Mutations in a minibinder directed at ribosomal protein bL9

The binder covered a patch of strands and adjoining loops on large ribosomal subunit protein bL9 from Planctomycetota, a surface of nonpolar side chains bordered by glutamates. All structures and binding effects were computed, and however plausible, they remain unmeasured predictions.

Target sequence: MKVLELLLVQDVPKLGRKGEIVKVKNGYGRNFLLPNKMASTVTKESLRQLEVEKKRQLQLELAKKEELKKMAKVLEVSTCNIEIKANEEGKLFGSISYATISEVFQKMGFDVKAEDIELEDASRYPIKELGIFPIQIRLHPEITAKGKVWVVPETES

Starting binder sequence: GEEEVFQMFLSMFEDILAQAQKIEEARLIQGANLMISILNRFQKKGMSVKRNSKVFMKYYRQAKGMLEERKAELAAQ

A model of the two together, with the target as the first chain:
């Protein structure tokens, strides 16, 4: 029984995803995958191009991780300041959500989403009082920045 | 009175700032400067620092704790 190497041009359930090279029985490839344009032939040149593309993607991923590491260092030395109305006991009239914190970071030029932010002490969420609140910001599965949110009283101007 | 309480908190946060500068802890430097700015704005706008003293004391205790924690980390290196 001979096998045929094909490049998938679309996702094929239980076989592979678009762009993967798969080995199939010759009849399956020639009588089903190729005629239905679910795969194409692989040449020696296509295999070389695939290897070059894999190396290029790895380099892009490494560069992105390095950029995120630099962003994490900047975030860790930056302060997120939120001025908000509170009573003389330090209680807010409302609360501060992760969405609000995300908006402040975005105004500072950091693309930080609400779902990537978490208070180190989850029992203090939502924030209903003035204070300093340690947070963690997940930039990448391997990269987390530690920051602090300063919730301070609003002054009239 | 109000001026005495204002000067007390100002001195307290200026001490935090000086110590944070000595150990080069940027977040505490920024935080101390923020608190000093807020104190000055309270006085300029006629807002009572004395009536808000619990809040200012809370910031001082938290900032002092952060400063002491950082000093301990540096001494352990």
């Amino acid at each position: 029984m001979k096998v045929l190497e094909l490049l998938l041009v679309q996702d094929v359930p239980k076989l592979g995803r678009k762009g993967e090279i798969v080995k199939v029985k010759n009849g399956y490839g020639r009588n089903f995958l190729l005629p239905n344009k679910m795969a194409s032939t692989v040449t020696k040149e296509s295999l070389r191009q695939l290897e070059v593309e894999k190396k290029r993607q790895l380099q892009l991923e490494l560069a992105k991780k390095e950029e995120l590491k630099k962003m994490a260092k900047v975030l860790e030395v930056s302060t997120c300041n939120i001025e908000i109305k509170a009573n003389e006991e330090g209680k807010l009239f409302g609360s501060i959500s992760y969405a609000t914190i995300s908006e402040v970071f975005q105004k500072m030029g950091f693309d930080v989403k609400a779902e990537d932010i978490e208070l180190e002490d989850a029992s203090r969420y939502p924030i209903k009082e003035l204070g300093i609140f340690p947070i963690q910001i997940r930039l990448h599965p391997e990269i987390t920045a530690k920051g602090k949110v300063w919730v301070v009283p609003e002054t009239e101007s | 009175g109000e001026e005495e309480v204002f000067q007390m908190f100002l001195s307290m946060f200026e001490d935090i700032l000086a110590q944070a500068q000595k150990i080069e802890e940027a977040r505490l430097i920024q935080g101390a400067n923020l608190m000093i700015s807020i104190l000055n704005r309270f006085q300029k706008k006629g807002m009572s620092v004395k009536r808000n003293s619990k809040v200012f004391m809370k910031y001082y205790r938290q900032a002092k704790g952060m400063l002491e924690e950082r000093k301990a980390e540096l001494a352990a290196q």

The 77-residue binder met the target mainly through its second and third helices. Each mutant was built from and compared with the incumbent, the best design up to that point.

The p.Ile38Val mutant was set against the starting design, and its predicted binding was inferior. Ile38, in helix 2, had rested on target Val152 and Pro153. The mutant yielded no reliable pose, but valine, one carbon shorter, may have underfilled this nonpolar contact.

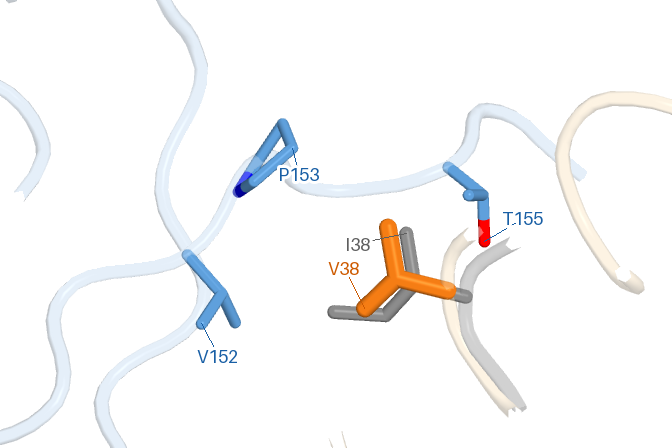
Close-up of p.Ile38Val with target Val152, Pro153 and Thr155, showing the old side chain in gray, the new one in orange and target residues in blue. Here and below, any dashes link polar atoms that lie close in one sampled model; the text goes by what most predictions agree on, which may be fewer bonds.

When p.Gly31Leu was made, predicted recognition of the target deteriorated sharply. Gly31, in helix 2, had only grazed target Trp150. Leucine could not be modelled in a dependable complex, perhaps because the helix passed too close to the indole ring to admit it.

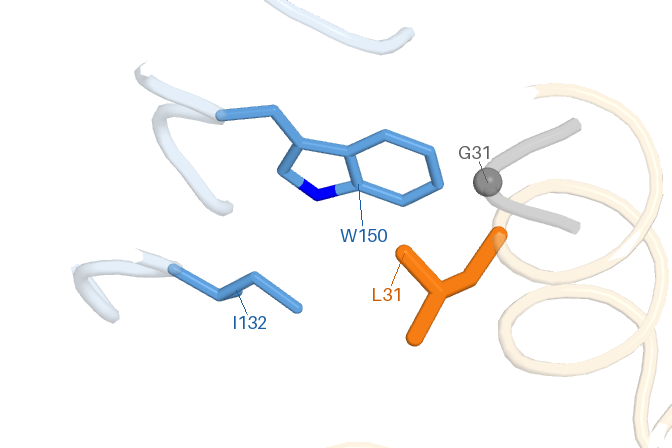
Position of p.Gly31Leu beside target Ile132 and Trp150.

In our reading, p.Arg41Asp was a large loss for predicted binding. Arg41, in helix 2, had formed a salt bridge with target Glu83 and a hydrogen bond with target Thr155. The mutant's placement was uncertain, but a short, acidic side chain would forfeit the bridge and could repel Glu83.

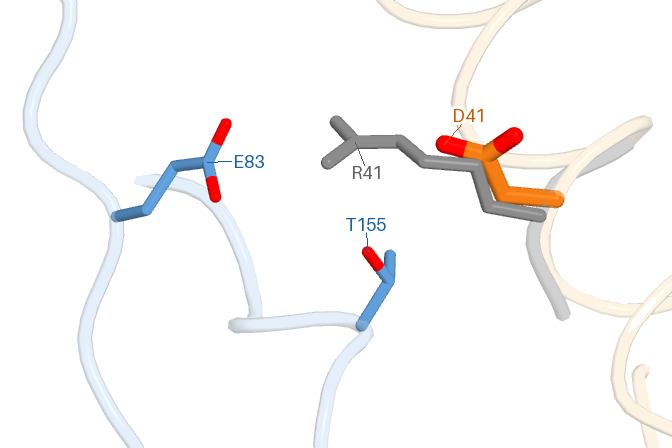
Close-up of p.Arg41Asp with target Glu83 and Thr155.

Grafting p.Gln30Asn onto the incumbent left its modelled grip essentially unchanged. Gln30, in helix 2, had hydrogen-bonded to the target's Val77 backbone and to Thr79, against which it also lay. The shorter asparagine kept only the backbone bond, suggesting that the Thr79 contacts were dispensable.

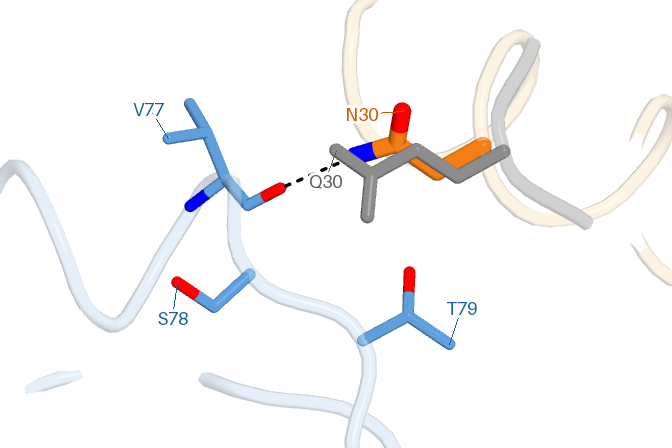
Site of p.Gln30Asn near target Val77, Ser78 and Thr79.

Against the incumbent, p.Gln62Arg showed far inferior predicted binding. Gln62, in helix 3, had leaned on target Ile132 and hydrogen-bonded to its backbone. No trustworthy pose emerged for arginine, whose length and charge may have suited this site less well than a neutral amide.

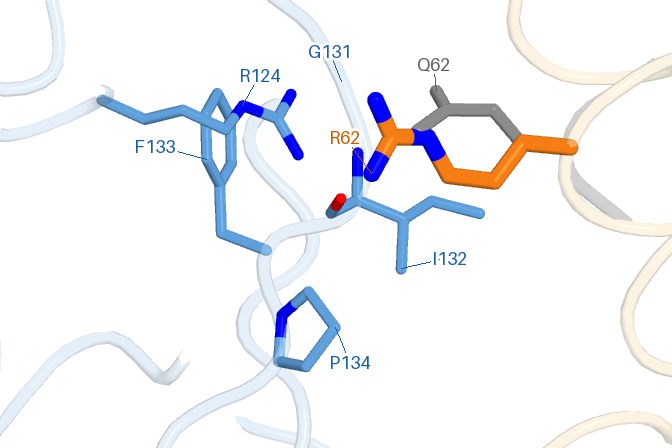
The p.Gln62Arg mutant laid onto the earlier design's pose, with target Arg124, Ile132 and Pro134.

With p.Ile38Thr, computed recognition declined steeply. The model could not place this mutant with confidence. Threonine resembles valine in size but carries a hydroxyl, so the larger setback suggested that polarity compounded the loss of bulk against target Val152 and Pro153.

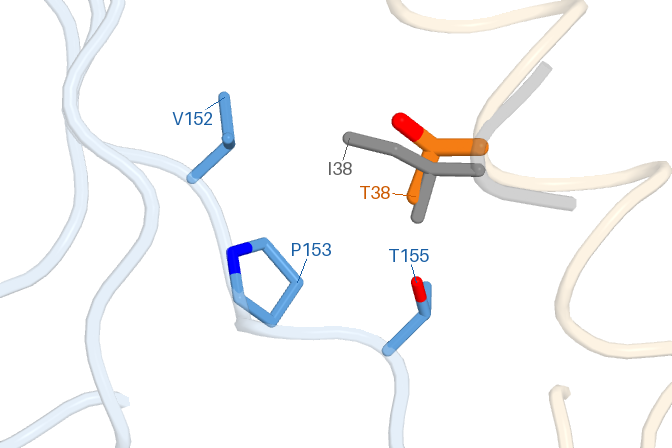
Close-up of p.Ile38Thr with target Val152, Pro153 and Thr155.

We judged p.Gln30Leu about neutral for predicted binding. Leucine retained contact with target Thr79 but made neither of glutamine's hydrogen bonds. Taken with the asparagine result, this indicated that no single interaction of binder position 30 was essential.

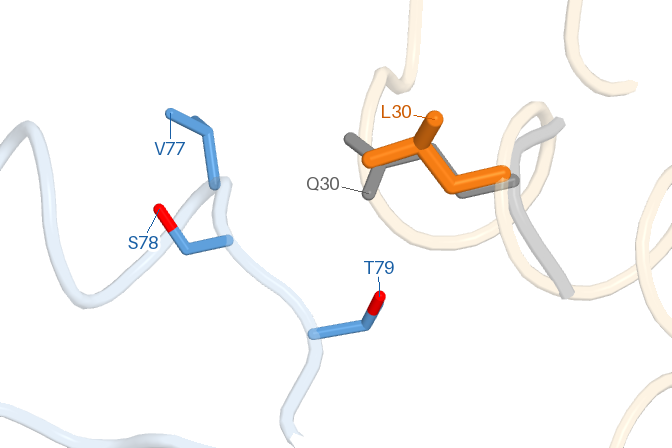
Site of p.Gln30Leu near target Val77, Ser78 and Thr79.

Adding p.Met8Arg improved the binder's predicted hold on the target. Position 8 lay in helix 1, and neither methionine nor arginine touched the target consistently, so the contacts did not explain the gain. This mutant became the incumbent.

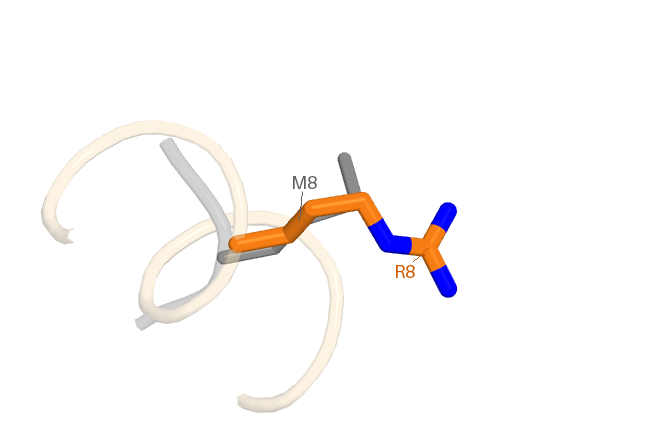
Close-up of p.Met8Arg, with no target residue near enough to be drawn.

Compared with the new incumbent, p.Arg27Gln gave far superior predicted binding. Arg27, in helix 2, had hydrogen-bonded to the target backbone at Glu76 and Lys146, but sat near the like charge of target Lys148. Glutamine bonded to the backbone at Glu76 and Ser78, and its packing extended beyond Glu76 and Val77 to Ser78, Thr79 and Lys148. Binder Leu34 also gained contact with target Val152. Removing the repulsion while preserving hydrogen bonding probably allowed a closer fit. The mutation was carried forward alongside p.Met8Arg.

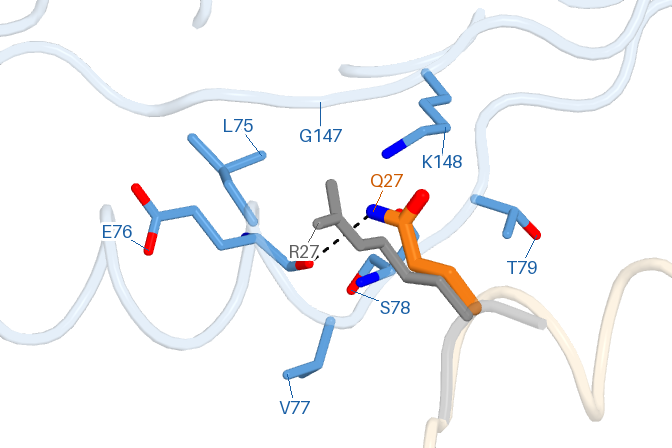
Close-up of p.Arg27Gln with target Glu76, Val77, Ser78, Thr79 and Lys148.

Once p.Ala63Lys was introduced, modelled recognition worsened greatly. Ala63, in helix 3, had made only glancing contact with target Ile132. The mutant lacked a credible pose; a long, charged side chain may have been hard to accommodate beside that nonpolar residue.

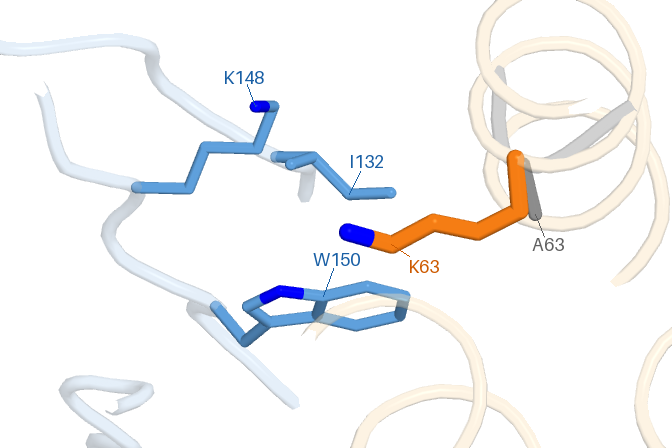
The p.Ala63Lys mutant laid onto the earlier design's pose, with target Ile132, Lys148 and Trp150.

By our assessment, p.Arg41His was a major loss for predicted binding. Histidine still touched target Thr155 but lost the hydrogen bond to it and the salt bridge with target Glu83, while binder Met47 also lost contact with Thr155. Like aspartate, the shorter and mostly neutral histidine pointed to a need for reach and positive charge.

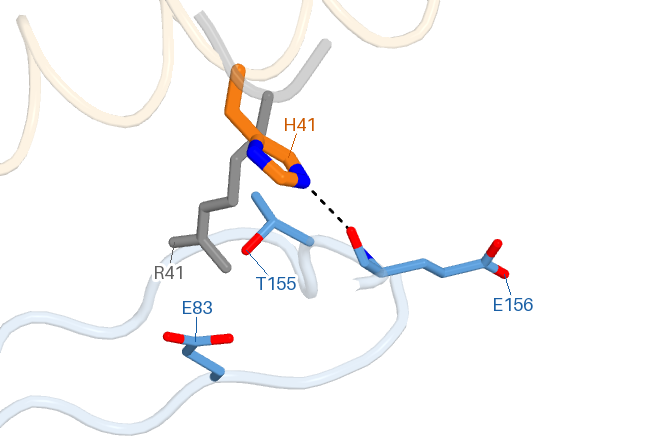
Close-up of p.Arg41His with target Glu83, Thr155 and Glu156.

Placing p.Met35Phe on the incumbent loosened its predicted grip. Met35, in helix 2, had lain against target Trp150. Phenylalanine additionally reached target Val152 and Pro153, and binder Tyr59 gained contacts at target Leu130 and Gly131. These additions did not account for the decline, although a rigid ring may have fitted less comfortably than flexible methionine.

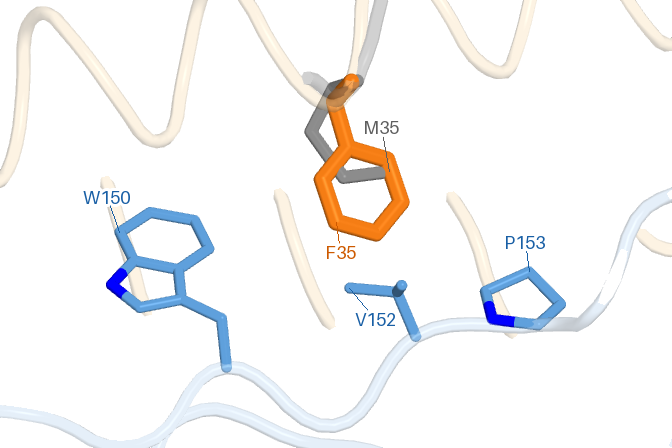
Site of p.Met35Phe beside target Trp150, Val152 and Pro153.

The p.Met47Gln mutant was practically indistinguishable from the incumbent in predicted binding. Met47, in the loop between helices 2 and 3, had touched target Thr155. Glutamine kept that contact and reached target Glu156, hydrogen-bonding to its backbone, while binder Arg41 lost its hydrogen bond to Thr155. The changes may have offset each other, or simply mattered little.

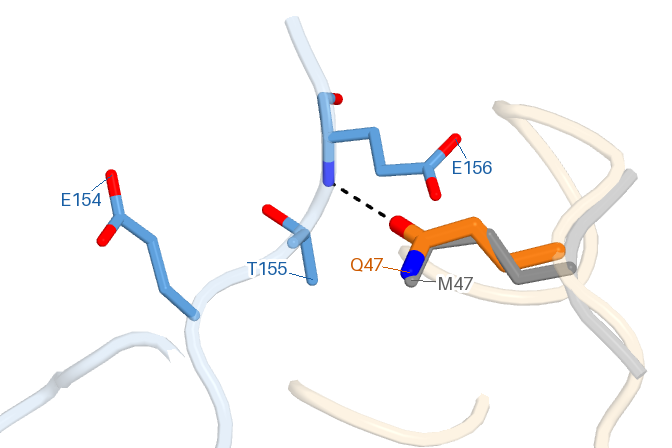
Close-up of p.Met47Gln with target Glu154, Thr155 and Glu156.

When p.Phe42Thr was made, predicted recognition fell markedly. Phe42, in helix 2, had covered target Pro153 and Thr155, whereas threonine merely brushed Thr155. Binder Leu34 also lost contact with target Trp150, and binder Met47 with Thr155. The large aromatic side chain thus appeared to support packing beyond its own site.

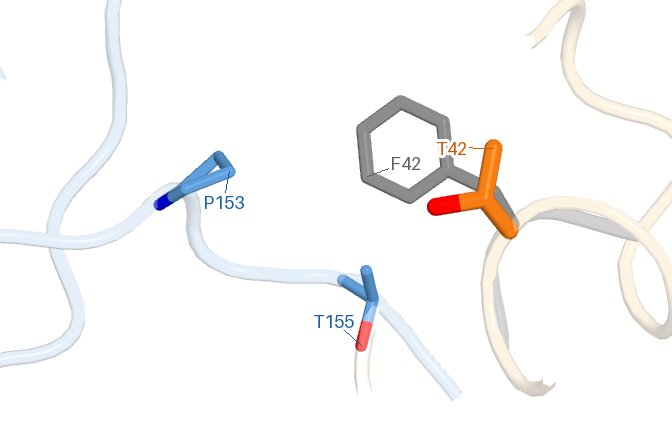
Site of p.Phe42Thr beside target Pro153 and Thr155.

We read p.Ile38Tyr as a loss for computed binding. Tyrosine kept isoleucine's contacts, touched target Thr155, and hydrogen-bonded to target Glu83 and the Pro153 backbone; binder Lys45 also reached Thr155. However, binder Leu34 parted from target Asn81 and Val152, and binder Tyr59 no longer packed against target Val151. The ring may have displaced its neighbors. With both smaller replacements also faring worse, the site appeared to favor isoleucine's size and nonpolar character.

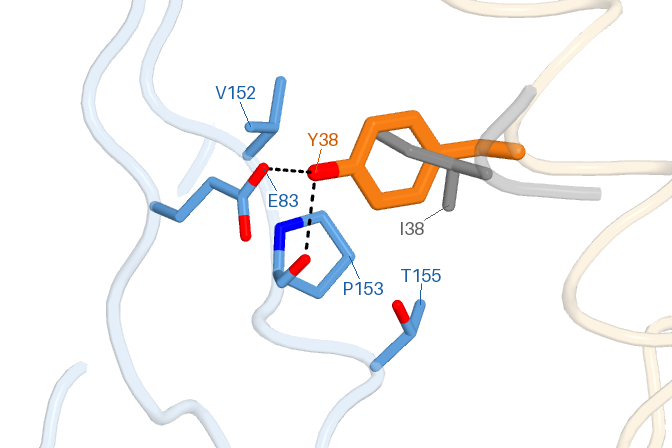
Close-up of p.Ile38Tyr with target Glu83, Val152, Pro153 and Thr155.

Grafting p.Tyr59Leu onto the incumbent tightened its modelled grip. Tyr59, in helix 3, had spanned target Gly131, Ile132 and Val151 through Pro153, with a hydrogen bond to the Val151 backbone. Leucine touched only Gly131. Elsewhere, binder Leu28 replaced Leu34 against target Trp150, binder Met47 and Lys54 gained packing against target Glu156 and Glu89, respectively, and binder Gln27 lost packing against target Val77 and Ser78. The smaller side chain may have let the helices settle differently, though the contacts gave no clear explanation. This mutant became the incumbent.

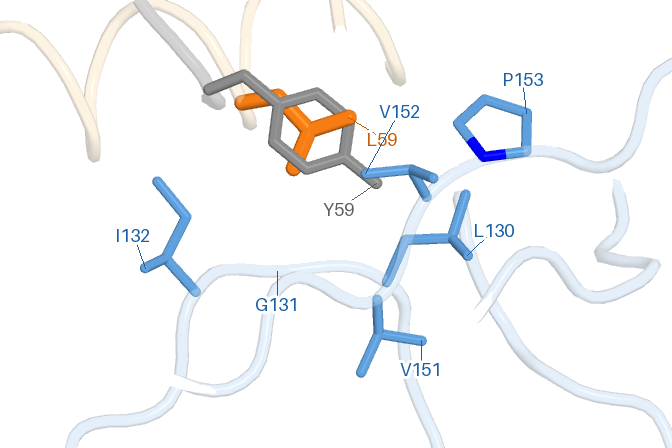
Close-up of p.Tyr59Leu with target Gly131, Ile132, Val151, Val152 and Pro153.

Set against that incumbent, p.Met47Ala showed about the same predicted binding. Alanine gave up methionine's contacts with target Thr155 and Glu156, and binder Lys45 lost its hold on Glu156, while binder Phe56 gained contact with target Pro153. As with glutamine, the result suggested that this loop side chain contributed little.

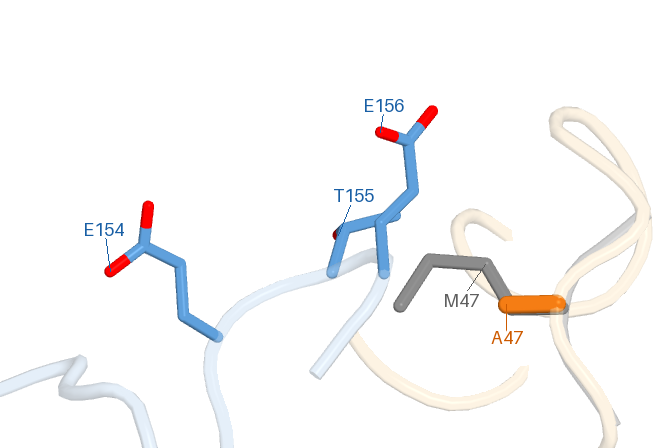
Site of p.Met47Ala near target Glu154, Thr155 and Glu156.

The best design overall was p.Met8Arg + p.Arg27Gln + p.Tyr59Leu. Its interface was modelled with confidence, and its predicted binding far exceeded that of the starting design.

Final binder sequence: GEEEVFQRFLSMFEDILAQAQKIEEAQLIQGANLMISILNRFQKKGMSVKRNSKVFMKLYRQAKGMLEERKAELAAQ

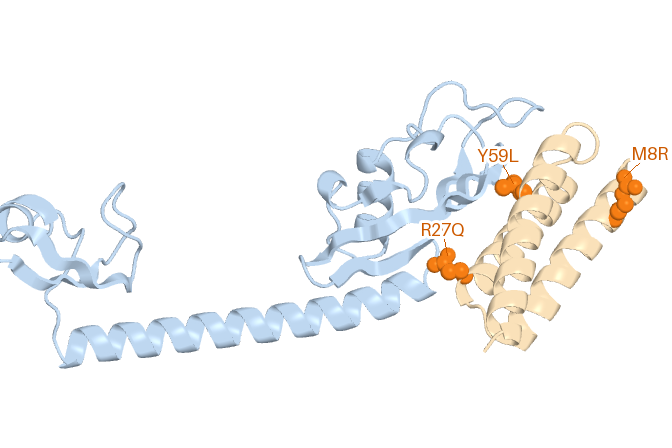
The whole final complex, with the target in pale blue, the binder in pale orange and side chains that differ from the start as orange spheres.

The predictions favored a closely fitted nonpolar center, with binder Ile38 on target Val152 and the large Phe42 over target Pro153 and Thr155. Around it, they favored a long, positive side chain at binder position 41 for target Glu83, and neutral glutamines at 27 and 62 to hydrogen-bond with the target backbone, the former without repelling target Lys148. Leucine was preferred to tyrosine at binder position 59, methionine to phenylalanine at 35 and, for unexplained reasons, arginine to methionine at 8. Binder Lys54 and Lys58 paired with target Glu89 and Glu129 but were not varied, while binder positions 30 and 47 tolerated both replacements tried at each.

The models disfavored enlarging binder Gly31 or Ala63, shrinking Phe42, removing the positive charge at 41, placing arginine at 27 or 62, and making position 38 smaller, polar or aromatic. Additional contacts alone did not signal better predicted binding; matching side-chain size and charge to each site appeared to matter more.